Designing a minibinder against a Streptomyces DUF2690 domain-containing protein

Target sequence: MKSIRTWTVAAVAVLSLFGSGTVSSEAVTAAGCRGSACDGKNPHTTGCDKGATELRPAIRGEGGPGLHLRVSSRCSAAWVLFDKGDDAWEGWIQIRKGGSYPVHASPSRPAYSLMVGTSHAYRACKKNITDDGRVCGAWH

Starting binder sequence: QDFFSPESRARPREAYARFLRENRAELLRLRRELGDNEFELEVEDRYKEYLRENAPELISDDGTIVIPSIDVDAFLAAAQ

In silico complex, binder last:
Amino acid sequence: MKSIRTWTVAAVAVLSLFGSGTVSSEAVTAAGCRGSACDGKNPHTTGCDKGATELRPAIRGEGGPGLHLRVSSRCSAAWVLFDKGDDAWEGWIQIRKGGSYPVHASPSRPAYSLMVGTSHAYRACKKNITDDGRVCGAWH
Amino acid sequence: QDFFSPESRARPREAYARFLRENRAELLRLRRELGDNEFELEVEDRYKEYLRENAPELISDDGTIVIPSIDVDAFLAAAQ
């Protein structure tokens, strides 16, 4: 049986760990990453979640928590955000020619995935572990 | 409609099976030409187009579809 497709995407992002060699490390690290350098990075710790918008209406399959596709224009990155819900619901953001980053819904708080750069073709999907099949949005 | 209820799941599963049967020859040809990931995505793309033409009510307003849990390789190997 084919499982939810989860492939490891090699993180190609190189964090600038050096404060030296830049005009201002504060200005360089404000976004935390950009584009494909955001692949596999956390939208909160990078600051990419600040001012993020919703790309399309949430995937609101009947009976499950909404799965939102969030986008940061500042970071050129996207991730998925699950509304509160039963932790049997799994969502993910998927790169068409790459892997995916999962998230489980949480009954106590919204939950989010790691990011992908928006230069990839990407989409949001969700599944309940007790149901047959998965629900996927359009590719972007 | 609740895509995850048992009642709502019968229609997508039936449509997917019909799609696989009606397109078996072409999908087997693609299977020989494509790697696993590319084949799975190509099947999904063709299934969504099939739905647009034959069962558009199974595509949500935002373009979301249910993709049933059918083992495509096993289905195509067994189907006539």

All structures and outcomes here are computed predictions rather than measurements, and real binding may differ.

Design 1. Glu44Ala shortened a residue in the binder's second helix that formed salt bridges with target Arg123 and Arg134. The sequence containing it was predicted to bind far more loosely, and the starting sequence remained the working design. No reliable placement emerged, probably because alanine could not pair with the positively charged arginines.

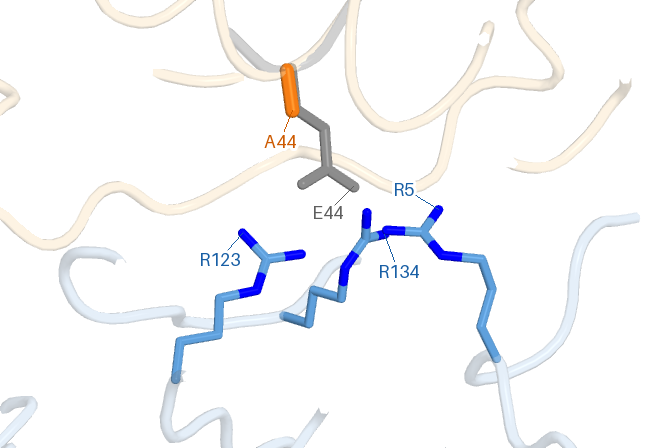
Glu44Ala laid onto the earlier pose, with the old side chain gray, the new one orange, and target Arg5, Arg123 and Arg134 blue. In every panel, a dashed line is a polar contact in that particular model; only those that persist from model to model count as bonds in the text.

Design 2. Ser69Asp changed a binder loop residue that rested against target Asp132. With it, the binder ended up stronger in the prediction, and this became the working design. Asp69 formed a salt bridge with target Lys127 and backbone-mediated hydrogen bonds with Asp132 and Gly133. These apparently outweighed the nearby negative charge of Asp132 and losses elsewhere, including binder Ile65's backbone bond to target Cys136.

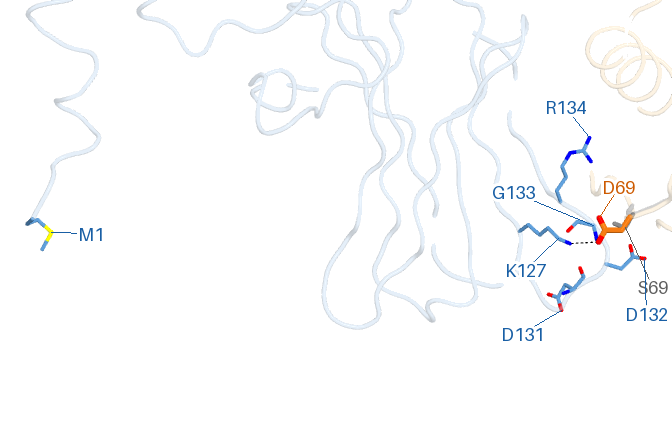
Ser69Asp with target Lys127, Asp132 and Gly133.

Design 3. Glu44Ala removed the partner of target Arg123 and Arg134 again, now with Asp69 present. Predicted affinity fell sharply relative to the working design. The binding arrangement was uncertain, suggesting that the new loop contacts could not substitute for the glutamate.

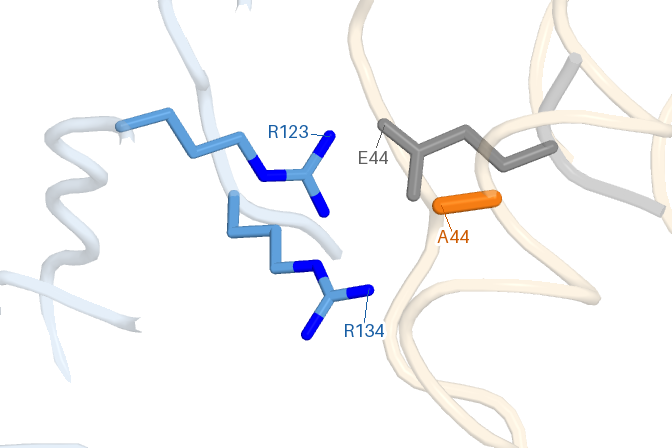
Glu44Ala with target Arg123 and Arg134.

Design 4. Ile67Asp replaced a binder strand residue that lay against target Arg134 and paired with its backbone. The edit greatly weakened modelled binding. No dependable complex was found; a short, charged side chain probably could not supply isoleucine's nonpolar packing, and aspartate also favors strands less.

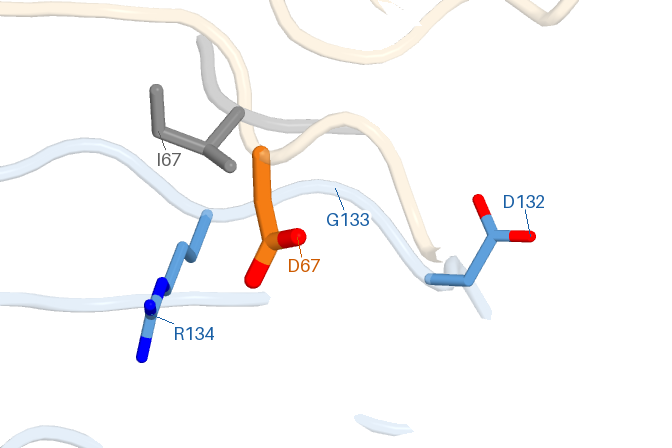
Ile67Asp with target Asp132, Gly133 and Arg134.

Design 5. Leu41Ile altered a residue in the binder's second helix that packed against target Arg96 and Trp139. It had essentially no effect on predicted binding and was not kept. Isoleucine touched the same residues, so this patch seemed to accept either hydrophobic shape.

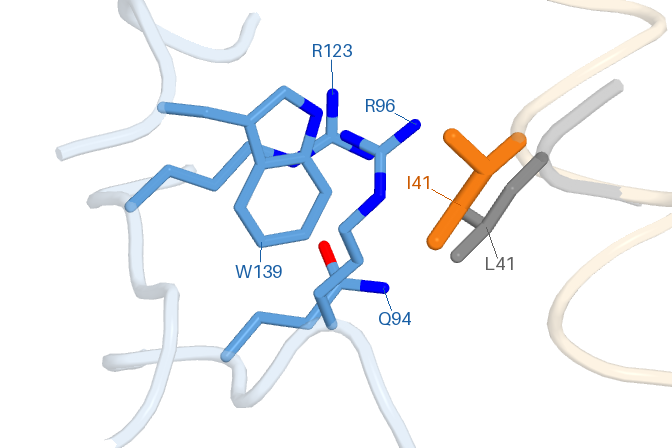
Leu41Ile with target Gln94, Arg96, Arg123 and Trp139.

Design 6. Pro68His changed a binder strand residue that only grazed target Asp132 and Gly133. The resulting sequence was predicted to bind more loosely. His68 hydrogen-bonded to Asp132, but neighboring binder Asp69 rearranged its contacts and lost its bond to target Gly133. Proline's rigidity may have helped position that segment.

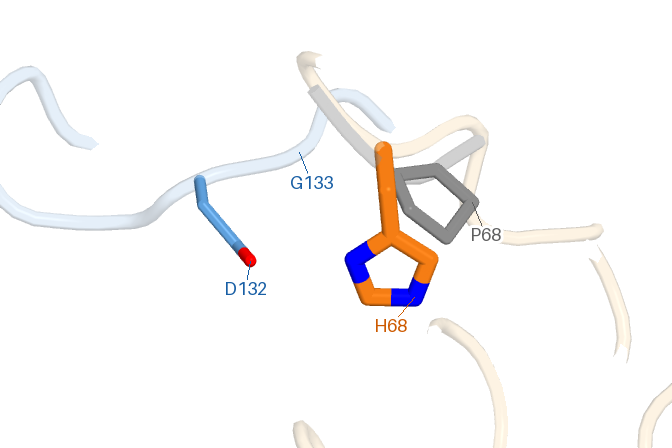
Pro68His with target Asp132 and Gly133.

Design 7. Ile65Met replaced a binder strand residue in slight contact with target Arg134, Val135 and Cys136. With methionine swapped in, the modelled binder came out stronger, and the edit was carried forward. Position 65 regained its backbone hydrogen bond with Cys136, which binder Ile67 now also leaned on. The benefit plausibly came from better strand pairing, since the methionine side chain gained no clear contact.

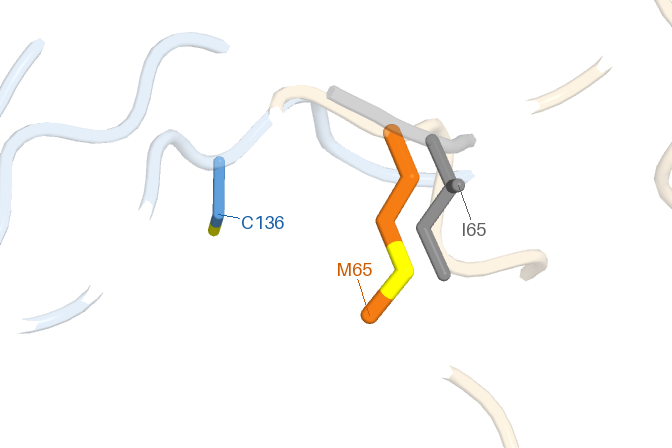
Ile65Met with target Cys136.

Design 8. Leu41Glu/Pro68Arg changed the binder leucine lying against target Arg96 and Trp139 and the proline skimming target Asp132 and Gly133. For this variant, computed affinity fell steeply. The binder could not be placed with confidence. Lost hydrophobic packing, a less rigid strand or both could have been responsible.

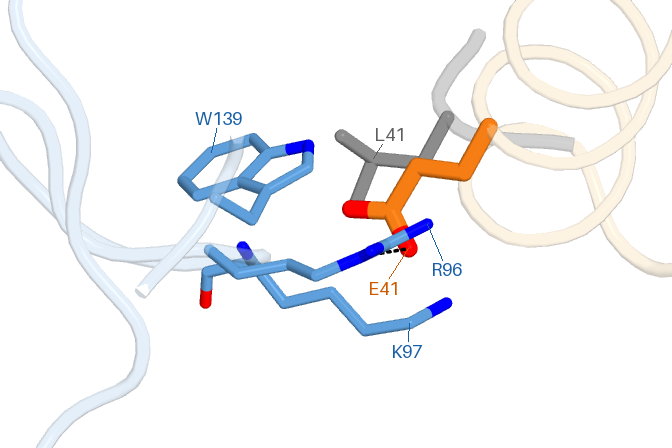
Leu41Glu with target Arg96, Lys97 and Trp139.

Design 9. Arg13Lys exchanged a residue in the binder's first helix that formed a salt bridge with target Asp132. It left predicted binding about unchanged, and arginine stayed. Lysine preserved the bridge and packed against Asp132, suggesting that either positive side chain could serve.

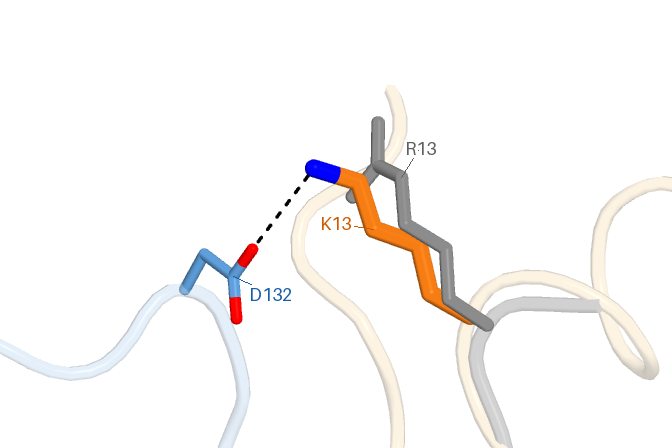
Arg13Lys with target Asp132.

Design 10. Asp45Trp replaced the salt-bridge partner of target Arg96 in the binder's second helix. The edit markedly weakened predicted binding. Tryptophan found no lasting contact with the target, so the likely cost was giving up a charge pair for a bulky ring that went unused.

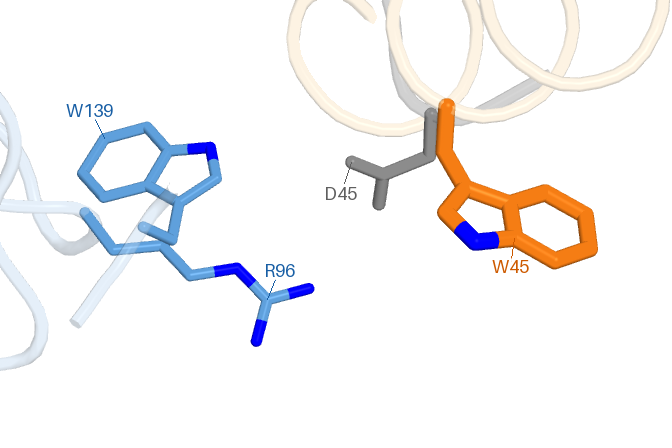
Asp45Trp with target Arg96 and Trp139.

Design 11. Asn37Arg/Asp69His changed a residue in the binder's second helix that had no stable target contact, along with the loop aspartate engaging target Lys127, Asp132 and Gly133. The sequence containing both was predicted to bind more tightly and became the working design. The binder shifted, and Arg37 hydrogen-bonded to the backbone of target Ile95 and Arg96. His69 gave up the Lys127 bridge but lay against Asp132 and paired with its backbone, without like-charge repulsion. Either edit could have supplied the gain.

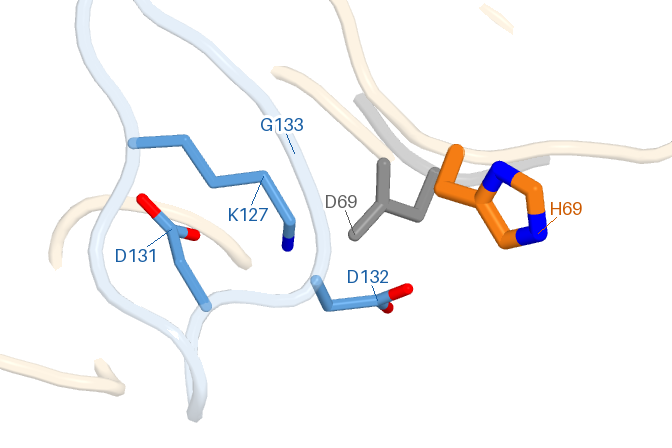
Asp69His with target Lys127, Asp131, Asp132 and Gly133.

Design 12. Glu44Pro replaced the binder glutamate bridging target Arg123 and Arg134. With proline there, the binder ended up far weaker in the prediction. Pro44 scarcely reached Arg134, and binder Glu40 lost its own salt bridge to that arginine. Besides removing the charge, proline may have distorted the helix.

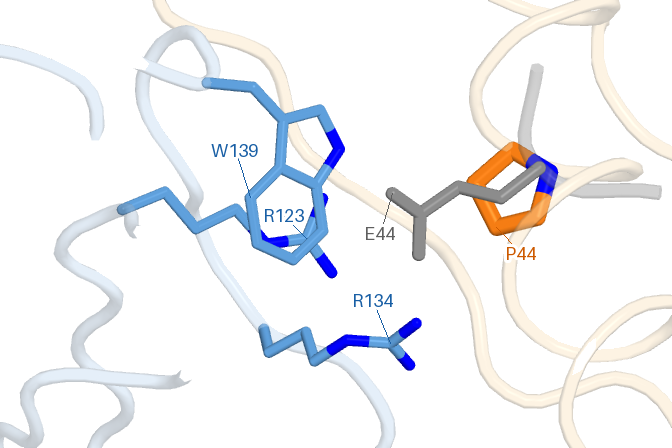
Glu44Pro with target Arg123, Arg134 and Trp139.

Design 13. Phe4Lys/Met65Leu changed a binder loop residue nestled against target Trp89 and Asp131 and the strand residue paired with target Cys136. Expected affinity fell relative to the working design. Leu65 kept the backbone bond, whereas Lys4 made no persistent contact. This pointed to lost aromatic packing, although neither edit was tested alone.

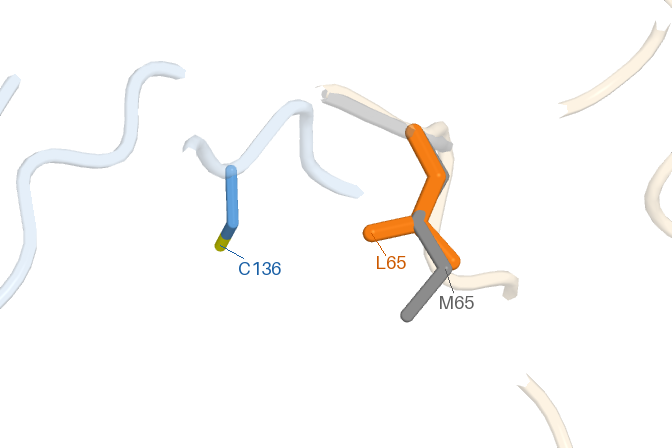
Met65Leu with target Cys136.

Design 14. Val66Ile enlarged a binder strand residue that sat against target Glu62. The edit weakened computed binding. Ile66 only brushed target Arg134 and Val135, and binder Arg9 lost its hydrogen bond to the Glu62 backbone. The larger side chain may have fitted poorly beside that target loop.

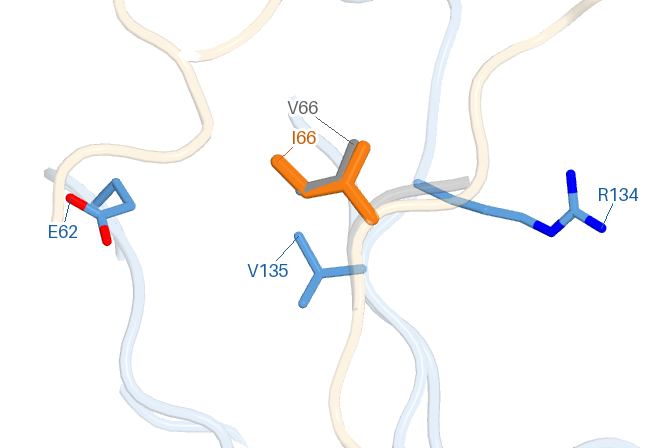
Val66Ile with target Glu62, Arg134 and Val135.

Design 15. Pro12Arg/Arg37His changed a residue in the binder's first helix with no regular target contact and the arginine bonded to the backbone of target Ile95 and Arg96. The pair weakened predicted binding severely. Arg12 found no partner, His37 reached only Arg96, and binder Arg9 and Val66 lost contacts with target Glu62. Histidine's shorter reach or a disturbed first helix might explain this, but the edits were not separated.

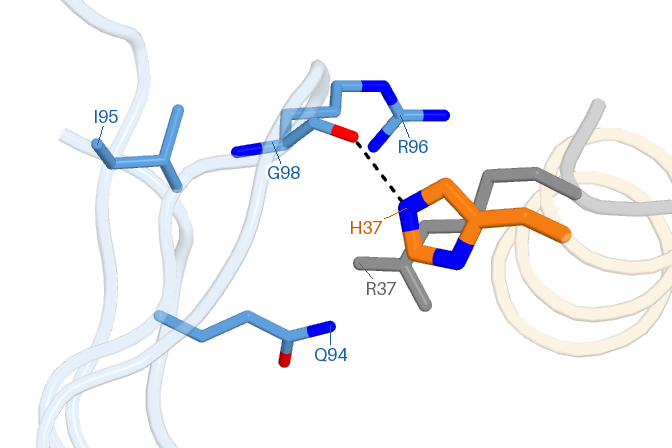
Arg37His with target Gln94, Ile95, Arg96 and Gly98.

Design 16. Glu44Ala removed the salt bridges to target Arg123 and Arg134 from a binder now carrying Arg37, Met65 and His69. This sequence was modelled as binding far more loosely. Again no trustworthy arrangement emerged, implying that the interface still depended on the glutamate.

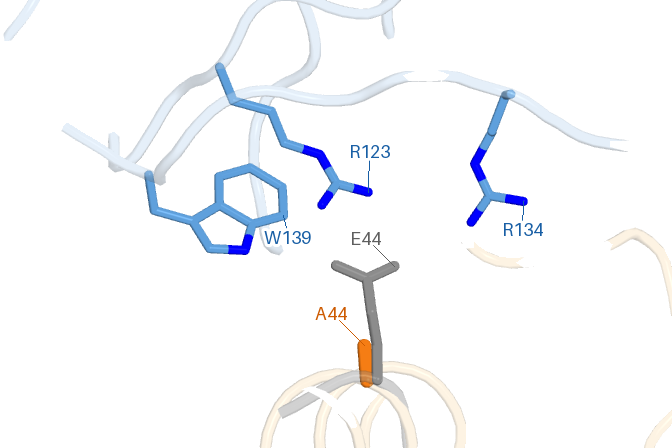
Glu44Ala laid onto the earlier pose, with target Arg123, Arg134 and Trp139.

Design 17. Glu40Leu replaced another acid in the binder's second helix that paired with target Arg134. With leucine swapped in, predicted binding was much like that of the working design, which was retained. Leu40 made no consistent target contact. The bridge seemed dispensable, perhaps because binder Glu44 still engaged the same arginine.

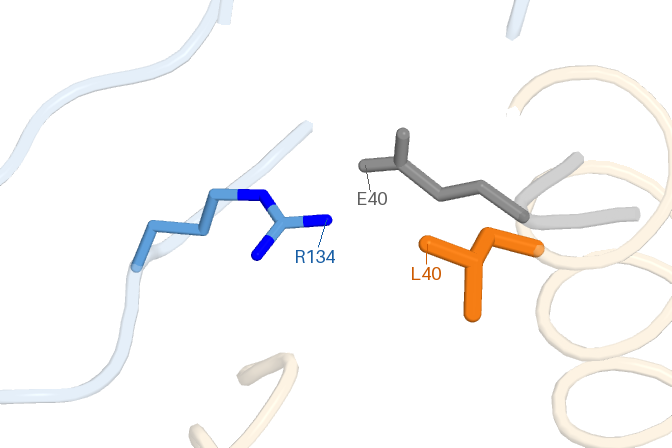
Glu40Leu with target Arg134.

The best overall was design 11, which carried Asn37Arg/Ile65Met/Ser69His relative to the start and was predicted to bind far better than that sequence, with a confidently modelled interface.

Final binder sequence: QDFFSPESRARPREAYARFLRENRAELLRLRRELGDREFELEVEDRYKEYLRENAPELISDDGTMVIPHIDVDAFLAAAQ

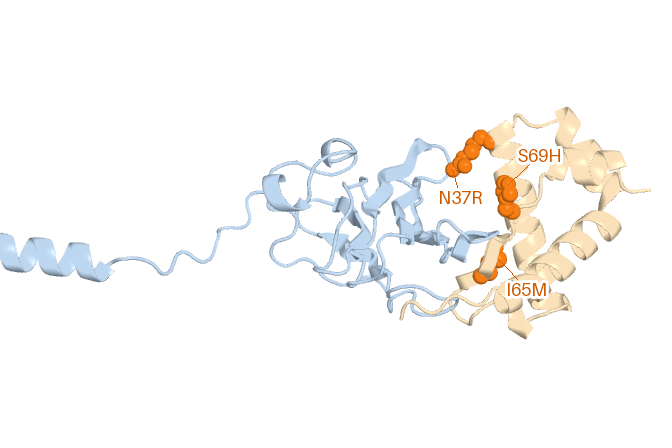
The whole final complex, with the target pale blue, the binder pale orange and side chains that differ from the start as orange spheres.

The predictions favored a binder whose second helix presented acids to the target's arginines: Glu44 to Arg123 and Arg134, and Asp45 to Arg96. Binder position 40 did not need its charge, and position 41 accepted hydrophobic leucine or isoleucine. They also favored a binder strand paired with the backbone of target Arg134 and Cys136, carrying Met65, compact Val66, nonpolar Ile67 and Pro68. Arginine or lysine at binder position 13 suited target Asp132. Combined edits gave less direct support to aromatic Phe4 and to a long hydrogen-bond donor, Arg37, together with His69.

The predictions argued most clearly against alanine or proline at binder position 44, tryptophan at 45 and aspartate at 67, and less strongly against isoleucine at 66 and histidine at 68.